# Side-chain changes in a nanobody against an MGMT family protein

The target is an MGMT family protein from Bacillota, and the sequence used here may be a single domain of it. The binder is a nanobody (VHH).

Target sequence: MTSFQKIVYEATKRIPFGKVATYQDIATMIGMPKAVRAVGNALHNNPEMITIPCHRIVNSRGGLARNFGFNGLNGQKALLENEGIVVKDYRVNLSVYRALTL

Starting nanobody: EVQLVESGGGLVQAGGSLRLFCAASGFTVSEYDMAWLRQAPGKRREWVALILRKGTPVYADSVKDRFTISRDNAKNTVSLQMNSLKPEDTAIYFCARLREGEIDLWGQGTQVTVSS

This is the structural model for those sequences.
Amino acid sequence: MTSFQKIVYEATKRIPFGKVATYQDIATMIGMPKAVRAVGNALHNNPEMITIPCHRIVNSRGGLARNFGFNGLNGQKALLENEGIVVKDYRVNLSVYRALTL
Amino acid sequence: EVQLVESGGGLVQAGGSLRLFCAASGFTVSEYDMAWLRQAPGKRREWVALILRKGTPVYADSVKDRFTISRDNAKNTVSLQMNSLKPEDTAIYFCARLREGEIDLWGQGTQVTVSS
């Protein structure tokens, strides 16, 4: 696990239960706001799915990850809904569920 | 005292089936997200399957369509039916209880060995 991956995973753990963050939010939080693609790659390689709650990370439109490692879109949807987050058409309303501070 | 006790592990030939059981005491399984994880020698532990409080199962892609997690509320147990077993499924399997997405109780584990 690289130092970059560790920083991304620690930032991801700070997303509260019942809230979401965007890939851009994580990139900004770790001090590397231009590294959005690299953040996405690190989260795709997450060695401890669920423990590192990458299911709480969505794209800039609130969209879920097609390649999520626990049953794709439906798995991420189920995990988010279990936290009380409303998911419609595989999208989350960021104005309601986006974490205000990380 | 709260605890989880796994059972049902053993030696099986590739292509075979096993059913694992997790008996819970001191709490009600239906009030928690419950999970199976596994750890092969020299490897990090990995999530296998979850059964969410509402009863929805979620599976790792590597076991989808081969494994089934279920819950028996009357017996206060969680089980894992494992079909079409492969040598790469060889591991110690652990039952876990989750609170807000974090494991707060582990079982001791049960060994599953799949011979080629």

Residues are numbered sequentially along each chain, not by an antibody numbering scheme. The site on the target combines loop residues (M1, F17, P47 to T51 and G69 to N71) with helical ones (R56, G75, A78, L79, N82 and E83). Every structure and binding outcome described here is computed, and nothing has been measured.

At the start, the nanobody's framework covers much of the loop surface. Its W47 lies against target I50 and F70 and hydrogen bonds to T51 and the M49 backbone, while its R44, A60, D61 and K64 meet target P47, F70, G69 and N71 between them. From CDR2, L50 touches target I50 and F70, V58 rests on F70, L52 sits against A78 and N82, and the Y59 backbone hydrogen bonds to N71. D33 in CDR1 hydrogen bonds to target N82, and E100 in CDR3 lies against target F17.

Each trial is compared with the parent sequence, meaning the best design up to that point.

## Trial 1: L52→V

Changing L52→V in CDR2 has a negative predicted effect. The parent's leucine rests against A78 and N82 on a target helix, whereas the variant cannot be placed on the target with confidence. Valine is shorter and branches next to the backbone, so it may fit this surface poorly while still taking up room.

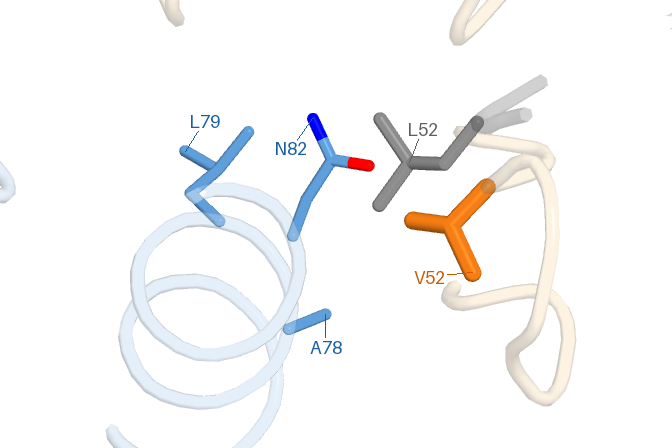
The L52→V change beside target A78, L79 and N82, with the old side chain in gray, the new one in orange and target residues in blue. Here and below, any dashes link polar atoms that lie close in one sampled model; a bond that most other predictions lack is treated as absent in the text.

## Trial 2: L52→E

With L52→E, the nanobody ranks worse. No reliable binding arrangement emerges to replace the leucine's contacts with target A78 and N82. A carboxylate is costly to strip of water, and the methyl group of A78 could offer it no compensation.

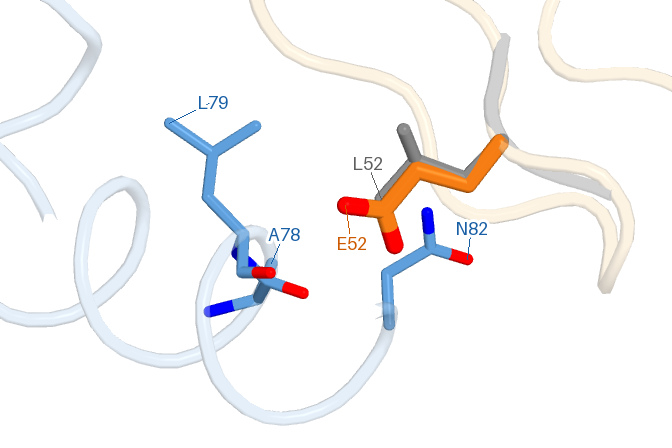
L52→E, laid onto the earlier design's pose, with target A78, L79 and N82.

## Trial 3: L52→R

The L52→R variant is expected to be a weaker binder. Its position on the target is uncertain, so no salt bridge to nearby target E81 can be claimed. A long, charged side chain may be hard to accommodate where leucine lies against the helix.

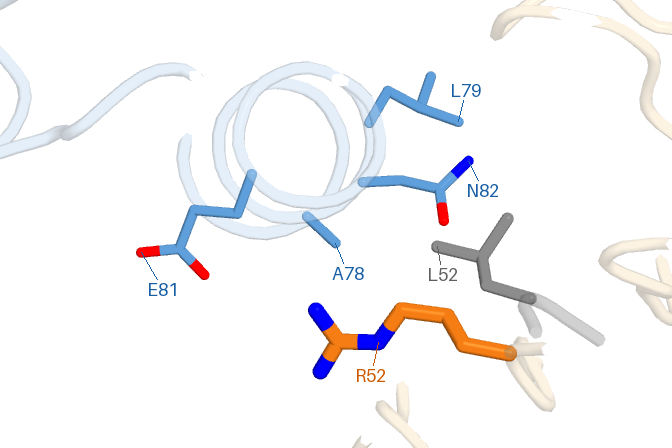
L52→R with target A78, L79, E81 and N82.

## Trial 4: L98→F

Predicted affinity falls with L98→F in CDR3. The parent's leucine only grazes target I50. A ring could in principle add nonpolar contact there, but the modelled complex becomes unreliable, perhaps because the rigid side chain does not fit.

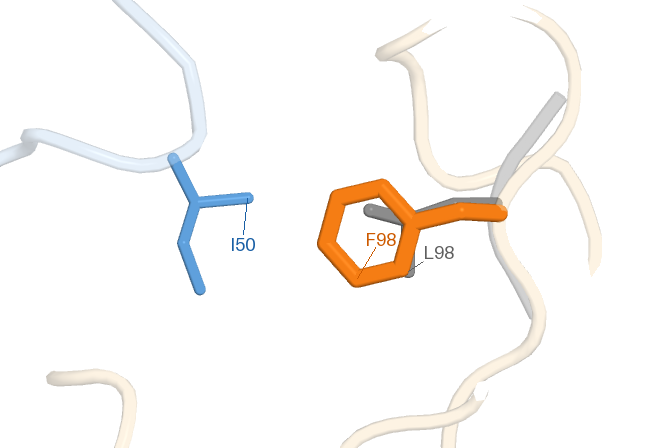
L98→F next to target I50.

## Trial 5: D33→N

In CDR1, D33→N is predicted to be deleterious. The aspartate hydrogen bonds to target N82, while the asparagine variant has no well-defined placement. Asparagine is similar in size and can also form hydrogen bonds, so the parent's contact does not readily explain the result.

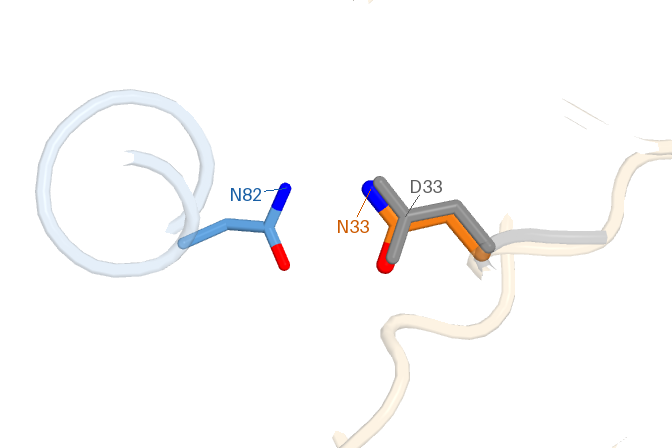
D33→N next to target N82.

## Trial 6: L98→Y

The CDR3 change L98→Y ranks worse than the parent sequence. The leucine's light touch on target I50 gives way to an uncertain complex, as it does with phenylalanine. The shared result suggests that the aromatic bulk is the difficulty, more than tyrosine's hydroxyl.

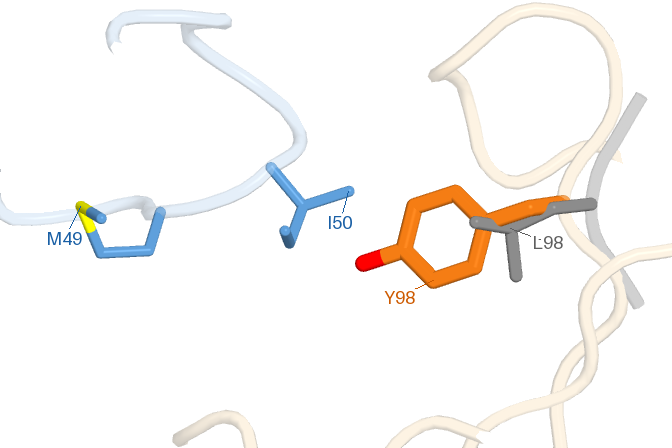
L98→Y with target M49 and I50.

## Trial 7: L52→I

For L52→I, the predicted effect is negative. The contacts with target A78 and N82 can no longer be assigned, because the binding geometry is in doubt. Isoleucine matches leucine in size and nonpolar character but branches like valine, which points to shape as a likely factor.

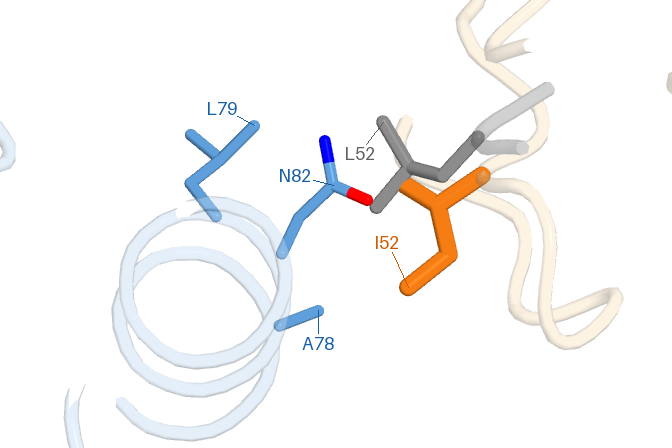
L52→I with target A78, L79 and N82.

## Trial 8: L52→G

L52→G is predicted to be roughly neutral. Glycine only brushes target N82, and the interface rearranges around it. Nanobody T56 and V58 now lie against target A78, and V58 also reaches L79. Meanwhile nanobody D33 loses its hydrogen bond to N82, and nanobody L50 loses contact with F70.

These gains and losses appear to cancel. Leucine is therefore dispensable in the model, possibly because removing the side chain lets its neighbours cover the helix, while an ill-fitting one obstructs them. The parent sequence keeps L52.

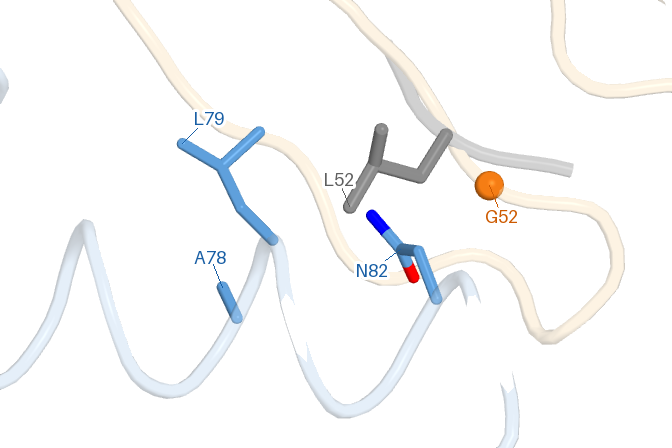
L52→G with target A78, L79 and N82.

## Trial 9: R53→G

Predicted affinity drops when CDR2 carries R53→G. The arginine makes only marginal contact with target N82, yet without it the nanobody has no dependable placement. So small a contact hardly accounts for this, and added flexibility in the loop is one possible cause.

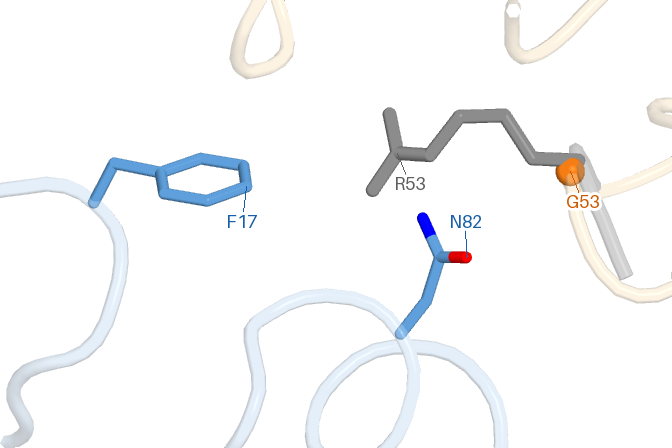
R53→G with target F17 and N82.

## Trial 10: D33→G

The D33→G variant ranks worse. Glycine removes the side chain that hydrogen bonds to target N82, and the arrangement of the complex becomes doubtful. The lost bond, an empty space or a looser CDR1 could each contribute, and this trial cannot separate them.

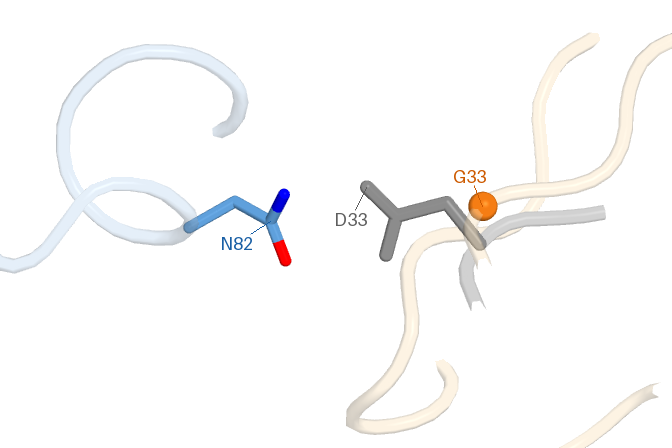
D33→G next to target N82.

## Trial 11: K54→Q

K54→Q in CDR2 leaves predicted affinity about the same. Lysine skims target E81, and glutamine skims both E81 and N82. The positive charge seems to add little, as expected for a peripheral position where water weakens the attraction. The change is not kept.

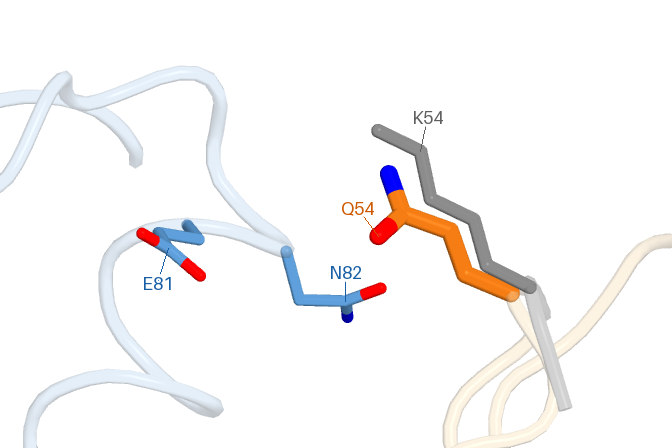
K54→Q with target E81 and N82.

## Trial 12: D33→V

The predicted effect of D33→V is neutral. Valine cannot make the aspartate's hydrogen bond and only lightly touches target N82, so that bond is not essential in the model. Why valine is tolerated when asparagine and glycine are not is unclear from the contacts. D33 stays in the parent sequence.

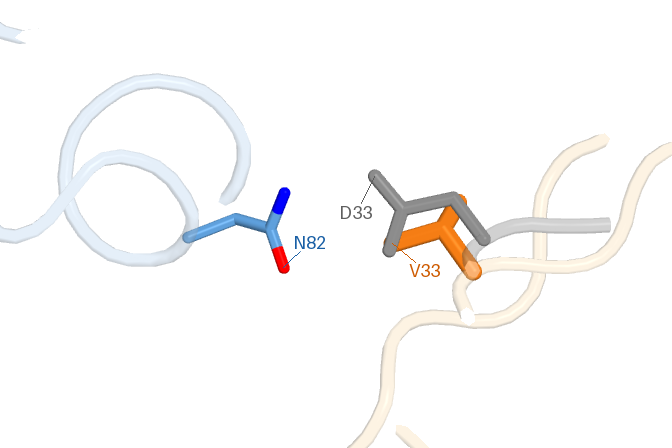
D33→V next to target N82.

## Trial 13: V58→A

With V58→A in CDR2, the nanobody is expected to bind more weakly. Valine rests on the ring of target F70, while the alanine variant cannot be positioned reliably. A lone methyl group probably leaves too much of this nonpolar surface uncovered.

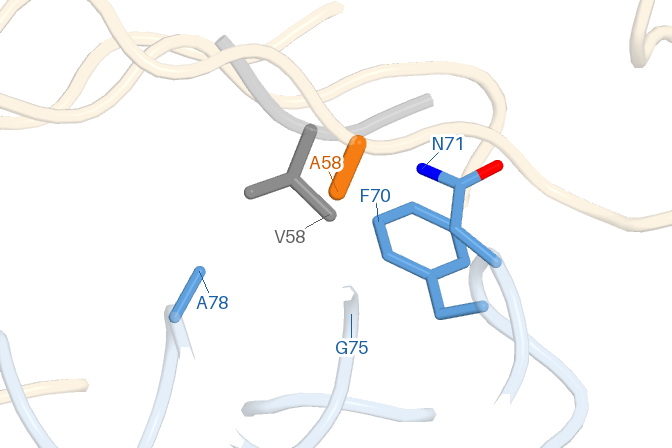
V58→A with target F70, N71, G75 and A78.

## Trial 14: R53→Y

R53→Y ranks about level with the parent sequence. Tyrosine lies more fully against target N82 than arginine does, but the extra contact brings no clear predicted gain. Taken with the glycine result, this suggests that the position benefits from a substantial side chain and does not need a charge. R53 is retained.

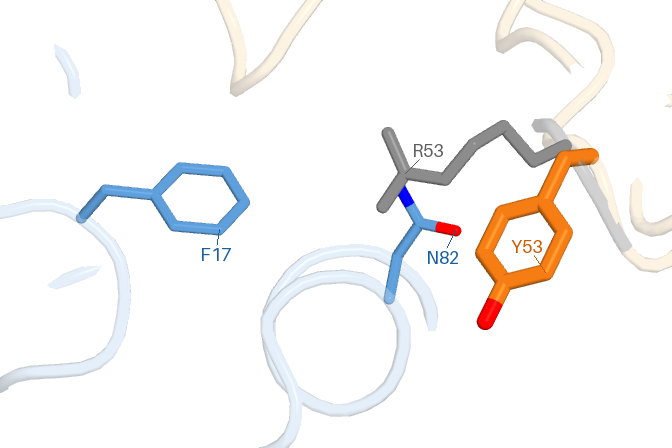
R53→Y with target F17 and N82.

## Trial 15: V58→L

Predicted affinity rises sharply with V58→L. Where valine rests on target F70, leucine lies against N71 and L79, spanning the gap from a loop to a helix. Its extra carbon and more distant branch plausibly let it bury nonpolar surface on L79, which would also fit the decline seen with the shorter alanine. This variant becomes the parent sequence.

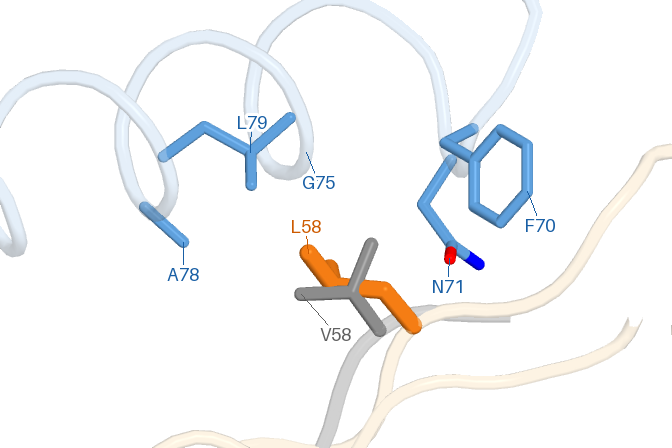
V58→L with target F70, N71, G75, A78 and L79.

## Trial 16: L58→N

L58→N is predicted to be strongly deleterious. The leucine's contacts with target N71 and L79 are replaced by a complex too uncertain to interpret. Asparagine has a similar outline but ends in a polar amide, a poor partner for L79. Nonpolar character therefore seems to matter here along with reach, and L58 stays.

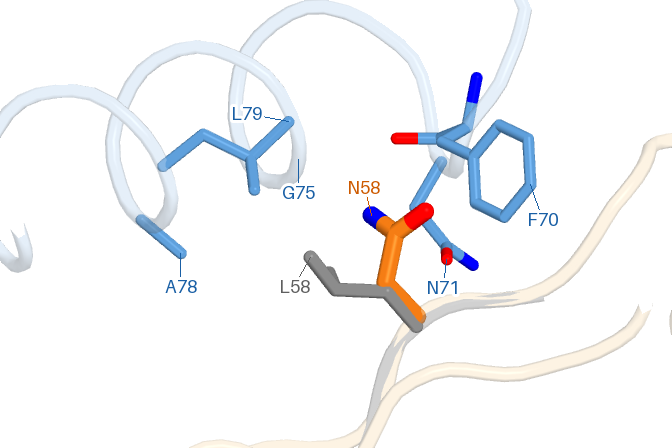
L58→N, laid onto the earlier design's pose, with target F70, N71, G75, A78 and L79.

## Trial 17: G101→M

The CDR3 change G101→M has a positive predicted effect. Glycine scarcely meets target F17, whereas methionine settles against both F17 and E83. Its flexible, sulfur-containing chain suits an aromatic ring and can also lie along the carbon portion of a glutamate. Elsewhere, nanobody R44 loses a hydrogen bond to the backbone of target P47, but the new contacts apparently outweigh this. The change is carried forward.

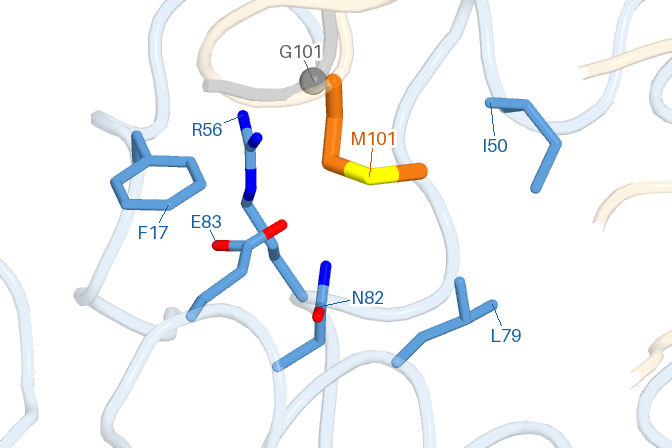
G101→M with target F17, I50, R56, L79, N82 and E83.

## The resulting design

The best design overall carries V58→L and G101→M, and it ranks far better than the starting nanobody.

Final sequence: EVQLVESGGGLVQAGGSLRLFCAASGFTVSEYDMAWLRQAPGKRREWVALILRKGTPLYADSVKDRFTISRDNAKNTVSLQMNSLKPEDTAIYFCARLREMEIDLWGQGTQVTVSS

Its predicted interface is moderately confident, so individual contacts deserve some caution. Nanobody L58 and M101 add to a largely preserved set of contacts from D33, W47, L50, L52, Y59, A60, D61 and E100. Nanobody R44 now lies against target E48 as well as P47 and forms a salt bridge with E48.

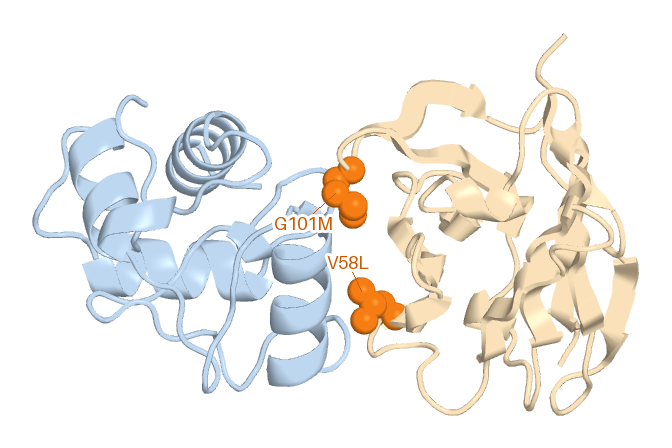
The whole final complex, with the target in pale blue, the nanobody in pale orange and the side chains that differ from the start as orange spheres.

## What this target wants from a binder

The predictions favor nonpolar side chains that reach the target's hydrophobic residues. Nanobody position 58 matters most: leucine contacts target N71 and L79, while small alanine and polar asparagine are disfavored. At position 101, methionine against target F17 and E83 is preferred to glycine, though no other residue is tested there.

Nanobody W47, L50 and A60 cover target I50 and F70 between them, supported by hydrogen bonds from W47 and the Y59 backbone and by the R44 salt bridge. These positions are not varied, so their importance is inferred from contacts alone.

Near target A78 and N82, the predictions favor keeping nanobody L52. Glycine is tolerated, but valine, isoleucine, glutamate and arginine are best avoided. Position 33 accepts aspartate or valine over asparagine or glycine, position 53 accepts arginine or tyrosine over glycine, and position 54 takes lysine or glutamine about equally. At position 98, beside target I50, leucine is favored over phenylalanine and tyrosine, so added bulk appears to help only where the surface can accommodate it.